The target was a DUF2533 domain-containing protein from Bacillaceae.

Target sequence: MSVHKGISDQLRQKNREISLFIQLDKEREAAITAAVDRCEANEPFTTDRINELASQINELAKQGSIPTRTYVTNAMIEEYVQKRR

Starting minibinder sequence: SNDDDDVDEFKAELRAKDLRKQLKKEGLTDEDEIEEIVDIQKEIYLKVKKSPKYDSDEATGLLSIIYKKLSENFSPKVTVKIFKIILLVVSQ

Backbone model:
């Protein structure tokens, strides 16, 4: 077993973690946009999808190279939308 | 007026909250210093969102200021850890 294979596997693992974070966070940002849009339209909305994605990101972040994400509440979105009206 | 711009500011504030928490977790207590670092990340984030082709000496200069501020407040290991997190955040 060569040293090059061991290092390549470590780099591949880090790359997978970063790629998964990018995918999860992109999905989380889209969910935030959807929730804000519904709130602005005075439609029912939840932050469940946002926070499920944040939870997955935060689990991944235990590895130390990925930023954590704050959970988002309905009140945070409502306050932001009200401030803009 | 522009709904996409409004949501980007909300997202920028969430990322600012995340970074404040990270800096305090690593031991930075100077609130003025925290806000200076956070404000620079927000500036880069919003500029990247407004112009997808934003890749300039300005971004490099702002990131250099962040790195210097981190290095003044943290060990080299912690500085690199936080800087990598900021790079990942602003590159999205």
């Amino acid at each position: 077993m060569s040293v090059h294979k061991g290092i390549s596997d470590q780099l591949r693992q880090k790359n997978r973690e970063i790629s998964l974070f990018i995918q999860l966070d992109k999905e989380r940002e889209a969910a935030i946009t959807a929730a804000v849009d519904r709130c602005e339209a005075n439609e029912p909305f939840t932050t469940d999808r946002i926070n499920e994605l944040a939870s997955q990101i935060n689990e991944l972040a235990k590895q130390g190279s990925i930023p954590t994400r704050t959970y988002v509440t309905n009140a945070m979105i409502e306050e932001y939308v009200q401030k803009r009206r | 007026s522009n709904d996409d711009d409004d949501v980007d500011e909300f997202k920028a504030e969430l990322r600012a909250k995340d970074l404040r928490k990270q800096l305090k977790k690593e031991g930075l207590t100077d609130e003025d210093e925290i806000e200076e670092i956070v404000d620079i990340q927000k500036e880069i984030y919003l500029k990247v969102k407004k112009s997808p082709k934003y890749d300039s000496d300005e971004a490099t200069g702002l990131l250099s200021i962040i790195y210097k501020k981190l290095s003044e407040n943290f060990s080299p290991k912690v500085t690199v850890k936080i800087f990598k997190i900021i790079l990942l955040v602003v590159s999205q």

All structures and binding outcomes here were computed predictions, with no experiment behind them.

## Design 1: D6E and K11Y

With D6E and K11Y on the binder, predicted binding went down against the starting design, which remained the current lead. In the binder's first helix, D6 had formed a salt bridge with target R84 but sat near the like-charged E40, while K11 had touched target E29 and I32 and hydrogen-bonded to T33. The variant could not be placed reliably on the target, so neither swap could be singled out.

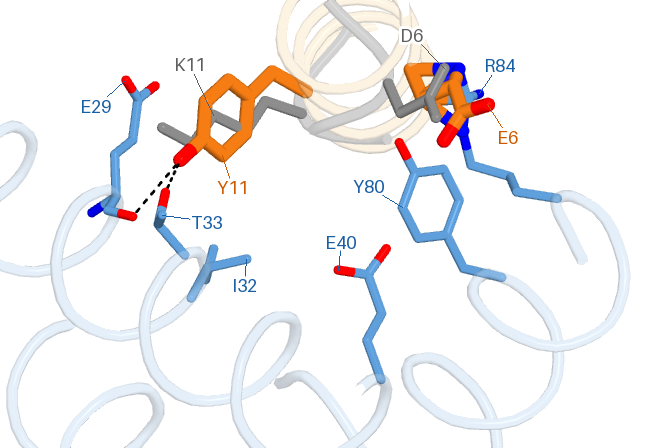
D6E and K11Y near target E29, T33, E40 and R84, with old side chains in gray, new ones in orange and target residues in blue. Dashes in these pictures mark polar contacts in a single prediction; only those that persist from model to model count as bonds in the text.

## Design 2: F10I and D18E

Had the binder taken on F10I and D18E, the expected result would have been weaker binding. In the first helix, F10 had nestled among target I32, V36, V72, M76, I77 and Y80, and D18 had paired with target R69 and hydrogen-bonded to T70. No dependable arrangement emerged. Isoleucine may have underfilled the hydrophobic pocket, or the longer glutamate may have overshot its polar partners.

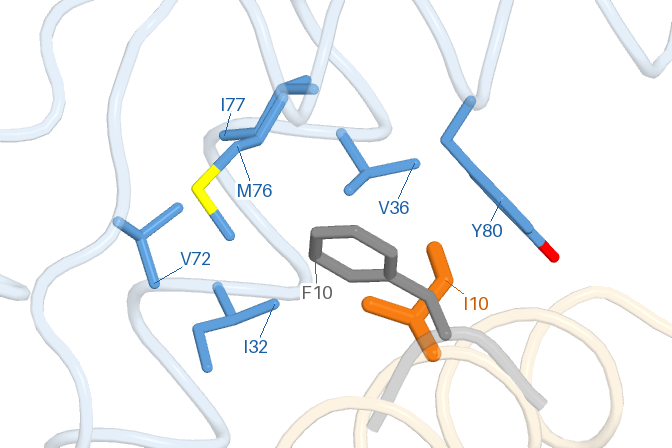
F10I laid onto the earlier design's pose, among target I32, V36, V72, M76, I77 and Y80.

## Design 3: L14R and L88R

The variant with L14R and L88R showed poorer predicted binding. The binder's L14, in the first helix, had rested against target V72, and its L88, in the fourth, against target F21 and I22. Burying charge on such nonpolar surfaces is usually costly, which may explain why the variant found no well-defined position.

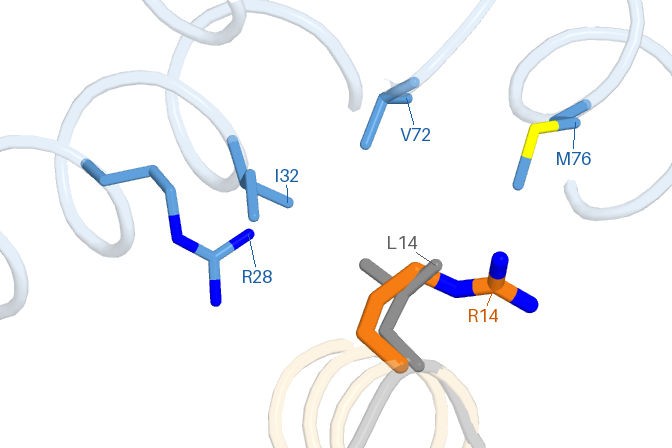
L14R overlaid on the earlier design's pose, beside target R28, I32, V72 and M76.

## Design 4: D6S and I85M

For D6S and I85M, the computed binding outlook was positive, and this design became the current lead. Serine at binder position 6 gave up the salt bridge to target R84 but still touched that residue and kept a backbone hydrogen bond with Y80. It also removed a negative charge beside target E40. In the fourth helix, M85 lay against target P67 as isoleucine had. Relief of repulsion was a plausible source of the gain, though the swaps were not tested apart.

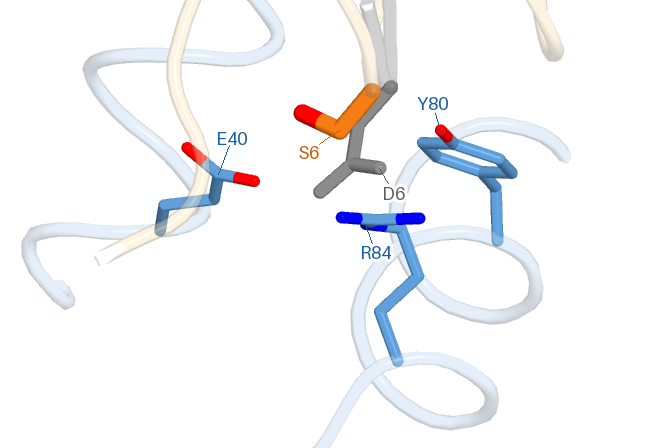
D6S beside target E40, Y80 and R84.

## Design 5: S6F and F10W

What S6F and F10W did to this binder was to lower its predicted affinity sharply. The small S6 had fitted beside target Y80 and R84, with binder F10 in the adjoining pocket. Enlarging both may have crowded this end of the interface, but the modelled complex was too uncertain to show it.

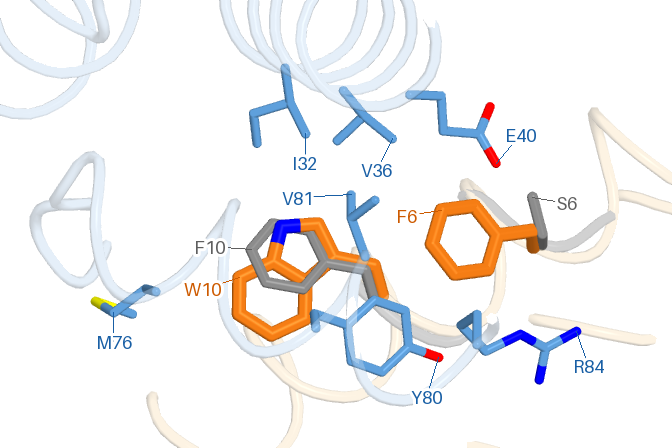
S6F and F10W with target I32, V36, E40, M76, Y80 and R84.

## Design 6: K11F and M85K

K11F and M85K on the binder left predicted binding about level with the current lead, and neither was kept. F11 still lay against target E29 and I32, without the lysine's salt bridge and hydrogen bonds. K85 touched target I66 as well as P67, perhaps through the hydrocarbon part of its chain. The polar contacts at position 11 seemed dispensable, although opposing effects could have cancelled.

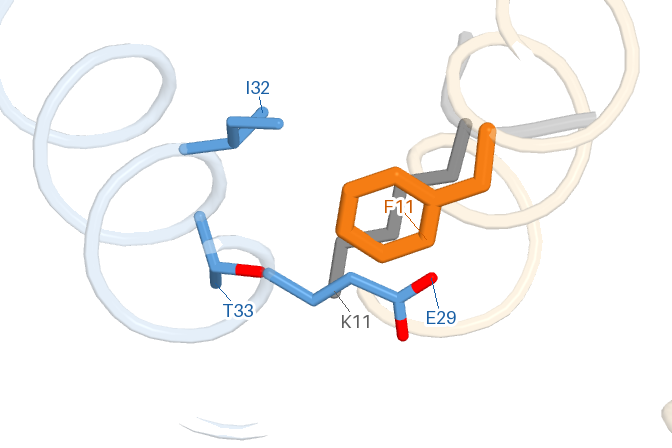
K11F against target E29, I32 and T33.

## Design 7: K11R and R15H

Giving the binder K11R and R15H brought a predicted decline in binding. R11 preserved the lysine's bonds to target E29 and T33 but lost contact with I32. On the next helical turn, R15 had formed salt bridges with target D25 and E29, whereas H15 only grazed R28, E29 and R69. Either loss could have contributed, as could the vanished hydrogen bond from binder Y45 to target E29.

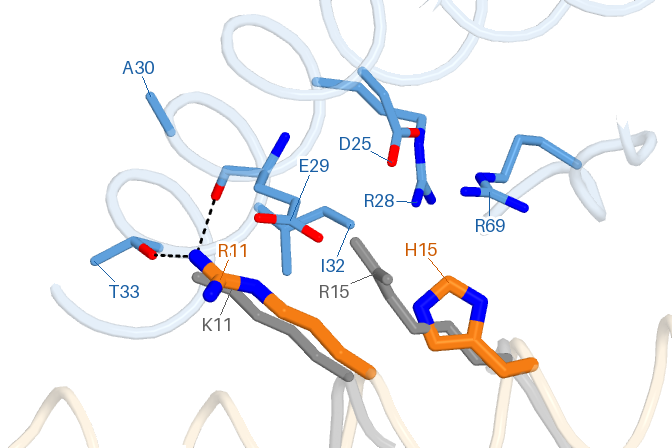
K11R and R15H near target D25, R28, E29, I32, T33 and R69.

## Design 8: L14Q and K17H

The design carrying L14Q and K17H showed far poorer modelled binding. Binder L14 and K17 had leaned on V72 and T70, respectively, in a target loop. The new contacts could not be resolved, but a polar amide may have been a poor substitute for leucine against valine.

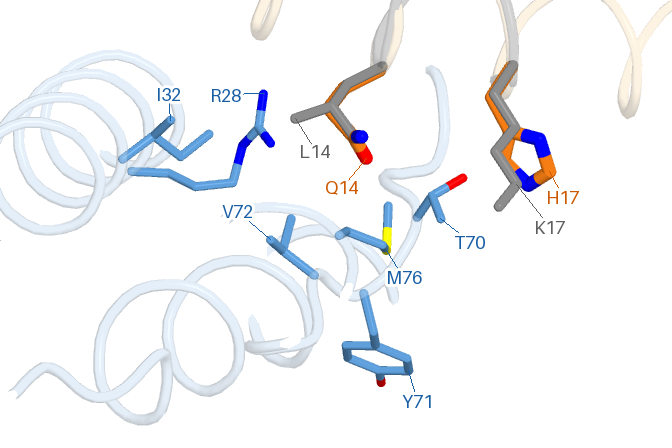
L14Q and K17H placed on the earlier design's pose, near target I32, T70, V72 and M76.

## Design 9: F10M and M85K

The predicted outlook for F10M and M85K was negative. Binder F10 had occupied the hydrophobic pocket and M85 had met target P67, but the variant had no trustworthy placement. Since M85K had been tolerated alongside K11F, suspicion fell on the exchange of a flat, rigid ring for flexible methionine.

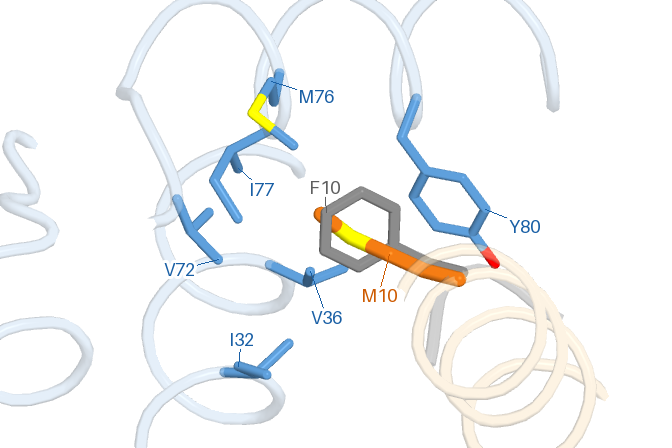
F10M among target I32, V36, V72, M76, I77 and Y80.

## Design 10: L14G and L88M

The effect of L14G and L88M was a steep fall in computed affinity, with no settled binding mode. In the current lead, L14 touched target V72 and L88 touched target F21. Glycine offers no side chain for packing and tends to loosen helices, making it the likelier cause, although L88M could not be cleared.

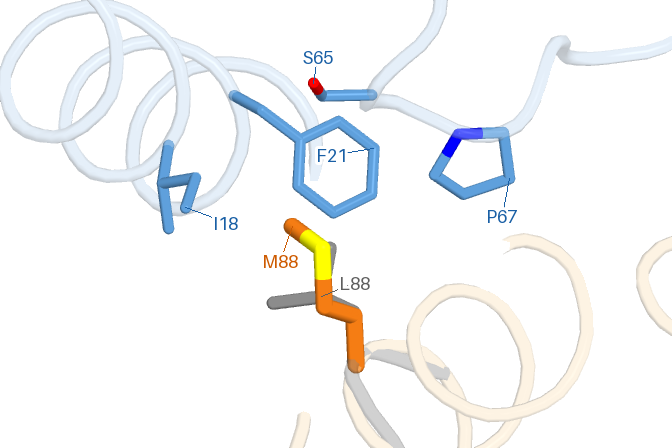
L88M laid onto the earlier design's pose, near target I18, F21, S65 and P67.

## Design 11: D18A and Q92E

With D18A and Q92E on the binder, predicted binding fell far below the current lead, and the complex became ill-defined. Alanine could not reproduce the aspartate's salt bridge to target R69 or its hydrogen bonds to the backbone and side chain of T70. The binder's terminal Q92 had only brushed target F21, I22 and D25, though a glutamate there might have been repelled by D25.

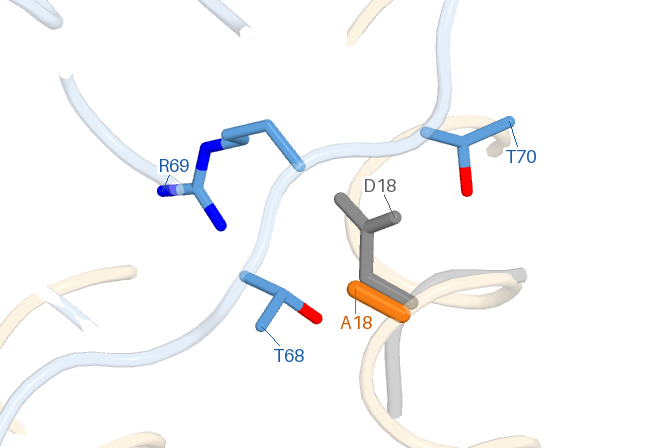
D18A overlaid on the earlier design's pose, beside target T68, R69 and T70.

## Design 12: F10Y and K11E

Had the binder adopted F10Y and K11E, a large loss of binding would have been expected. No reliable geometry was obtained, but chemistry suggested two liabilities. Tyrosine brought a hydroxyl to a ring that had sat in a largely nonpolar pocket, and glutamate put a negative charge where lysine had paired with target E29.

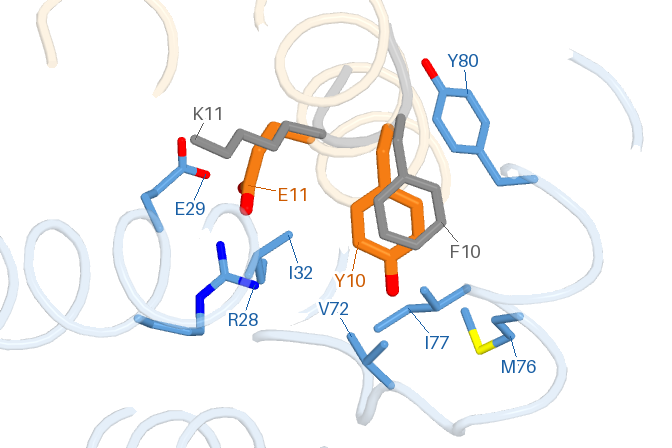
F10Y and K11E placed on the earlier design's pose, with target E29, I32, V72, M76, I77 and Y80.

## Design 13: E9I and D18A

The variant with E9I and D18A showed much poorer predicted binding and could not be positioned with any certainty. Binder E9 had made only glancing contact with target Y80, while D18 had held R69 and T70. A second large drop with D18A, now beside a different swap, suggested that this aspartate was an anchor.

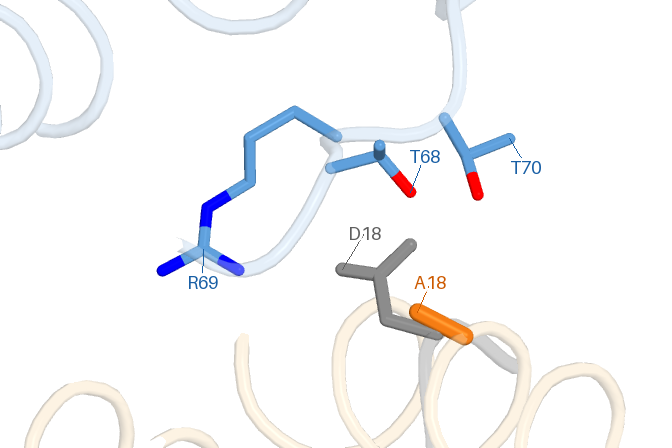
D18A beside target T68, R69 and T70.

## Design 14: F10Y and L88I

For F10Y and L88I, the computed outlook was strongly negative. Binder F10 had filled the pocket and L88 had met target F21, but where their replacements sat remained unclear. The altered branching at position 88 may have mattered, yet both designs with Y10 fared very poorly, hinting that the pocket could not accommodate the hydroxyl.

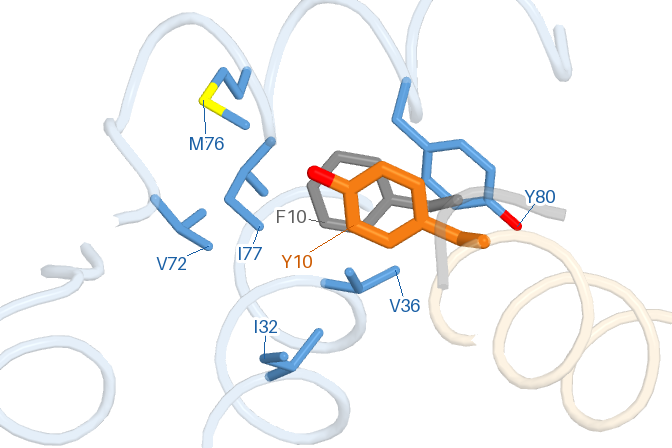
F10Y among target I32, V36, V72, M76, I77 and Y80.

## Design 15: K11I and S51N

What K11I and S51N did was to raise predicted affinity greatly, and both passed into the current lead. I11 rested against target E29, giving up the lysine's salt bridge, hydrogen bonds and contact with I32. Binder position 51, in a loop, had no lasting contact with the target before or after. Elsewhere, binder L88 and V89 gained contacts with target I22 and P67, respectively, while binder R15 lost its salt bridge to D25.

A compact nonpolar residue at position 11 may have seated the helix better than the longer or bulkier alternatives. The contacts did not explain so large a gain, however, and S51N could have contributed indirectly.

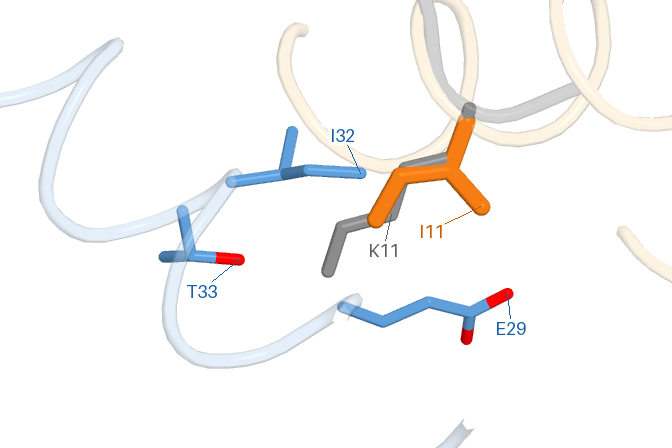
K11I beside target E29, I32 and T33.

## Design 16: F10L and K17R

F10L and K17R on the binder brought predicted binding down from the current lead. L10 retained contact with target Y80 but no longer engaged I32, V36, V72, M76 or I77. R17 only skimmed target T70 and M76, where lysine had lain against T70. The underfilled pocket was the most evident explanation, though binder S6 also lost a hydrogen bond to target E40.

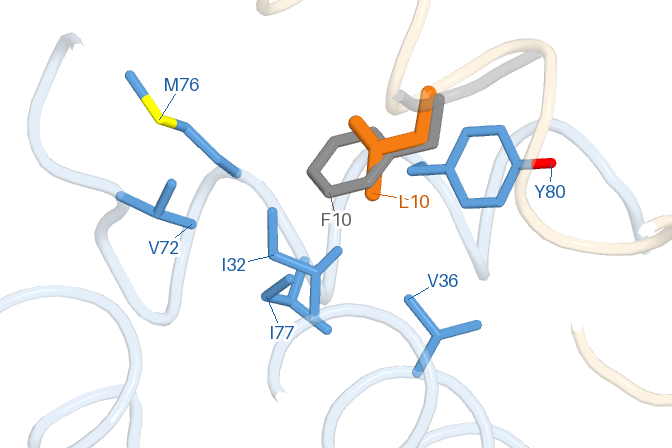
F10L with target I32, V36, V72, M76, I77 and Y80.

## Design 17: R15A and Q92N

Giving the binder R15A and Q92N produced essentially no change in expected binding, so the current lead stood. Alanine lost the arginine's salt bridge to target E29 but also escaped the like charge of target R69, and binder K49 paired with E29 instead. N92 kept the hydrogen bond to target D25 that Q92 made in the current lead. These compensations may have accounted for the even result.

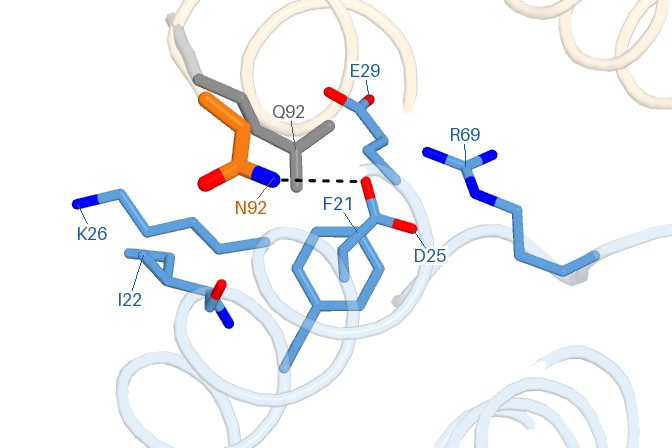
Q92N near target F21, I22, D25 and K26.

## Design 18: K17L and Q22E

The variant with K17L and Q22E showed better predicted binding and became the current lead. L17 lay against target T70 as lysine had, while position 22, farther along the binder's first helix, made no persistent target contact with either side chain. Binder E9 gained a hydrogen bond to target Y80, and binder L14 reached target I32. Leucine may have supplied the packing without an unneeded charge, but an indirect effect of Q22E remained possible.

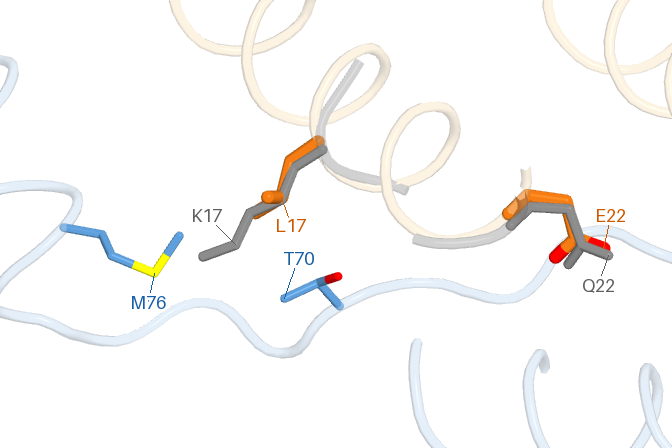
K17L and Q22E with target T70 and M76.

## The final design

The best design overall carried D6S, K11I, K17L, Q22E, S51N and I85M. Its interface was modelled with confidence, and its predicted binding was far better than at the start.

Final sequence: SNDDDSVDEFIAELRALDLRKELKKEGLTDEDEIEEIVDIQKEIYLKVKKNPKYDSDEATGLLSIIYKKLSENFSPKVTVKIFKMILLVVSQ

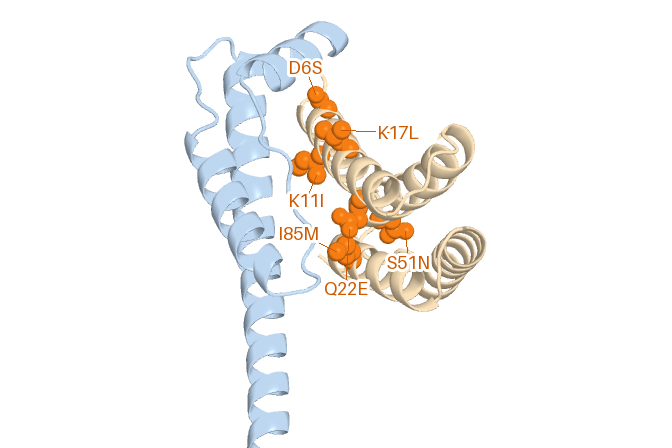
The whole final complex, with the target in pale blue, the binder in pale orange and side chains that differ from the start as orange spheres.

## What the target favored

The predictions favored a first helix built around three binder residues: phenylalanine at position 10 in the pocket of target I32, V36, M76, I77 and Y80, leucine at 14 against target I32 and V72, and aspartate at 18 bonded to target R69 and T70. Every design that altered one of them lost ground, as did every design that altered L88, which met target F21 and I22 from the fourth helix. Because swaps always came in pairs, these individual preferences remained inferences.

Around that core, the preferred binder had a small, neutral polar residue at position 6 near target E40, isoleucine at 11 against E29, leucine at 17 against T70, and nonpolar side chains at 85 and 89 over P67. Positions 15, 85 and 92 tolerated some change, and salt bridges from positions 6, 11 and 15 appeared expendable. The predictions argued against an acid beside target E40, any smaller, larger or more polar substitute for F10, a polar residue or glycine at position 14, and lengthening or removing the acidic side chain of D18.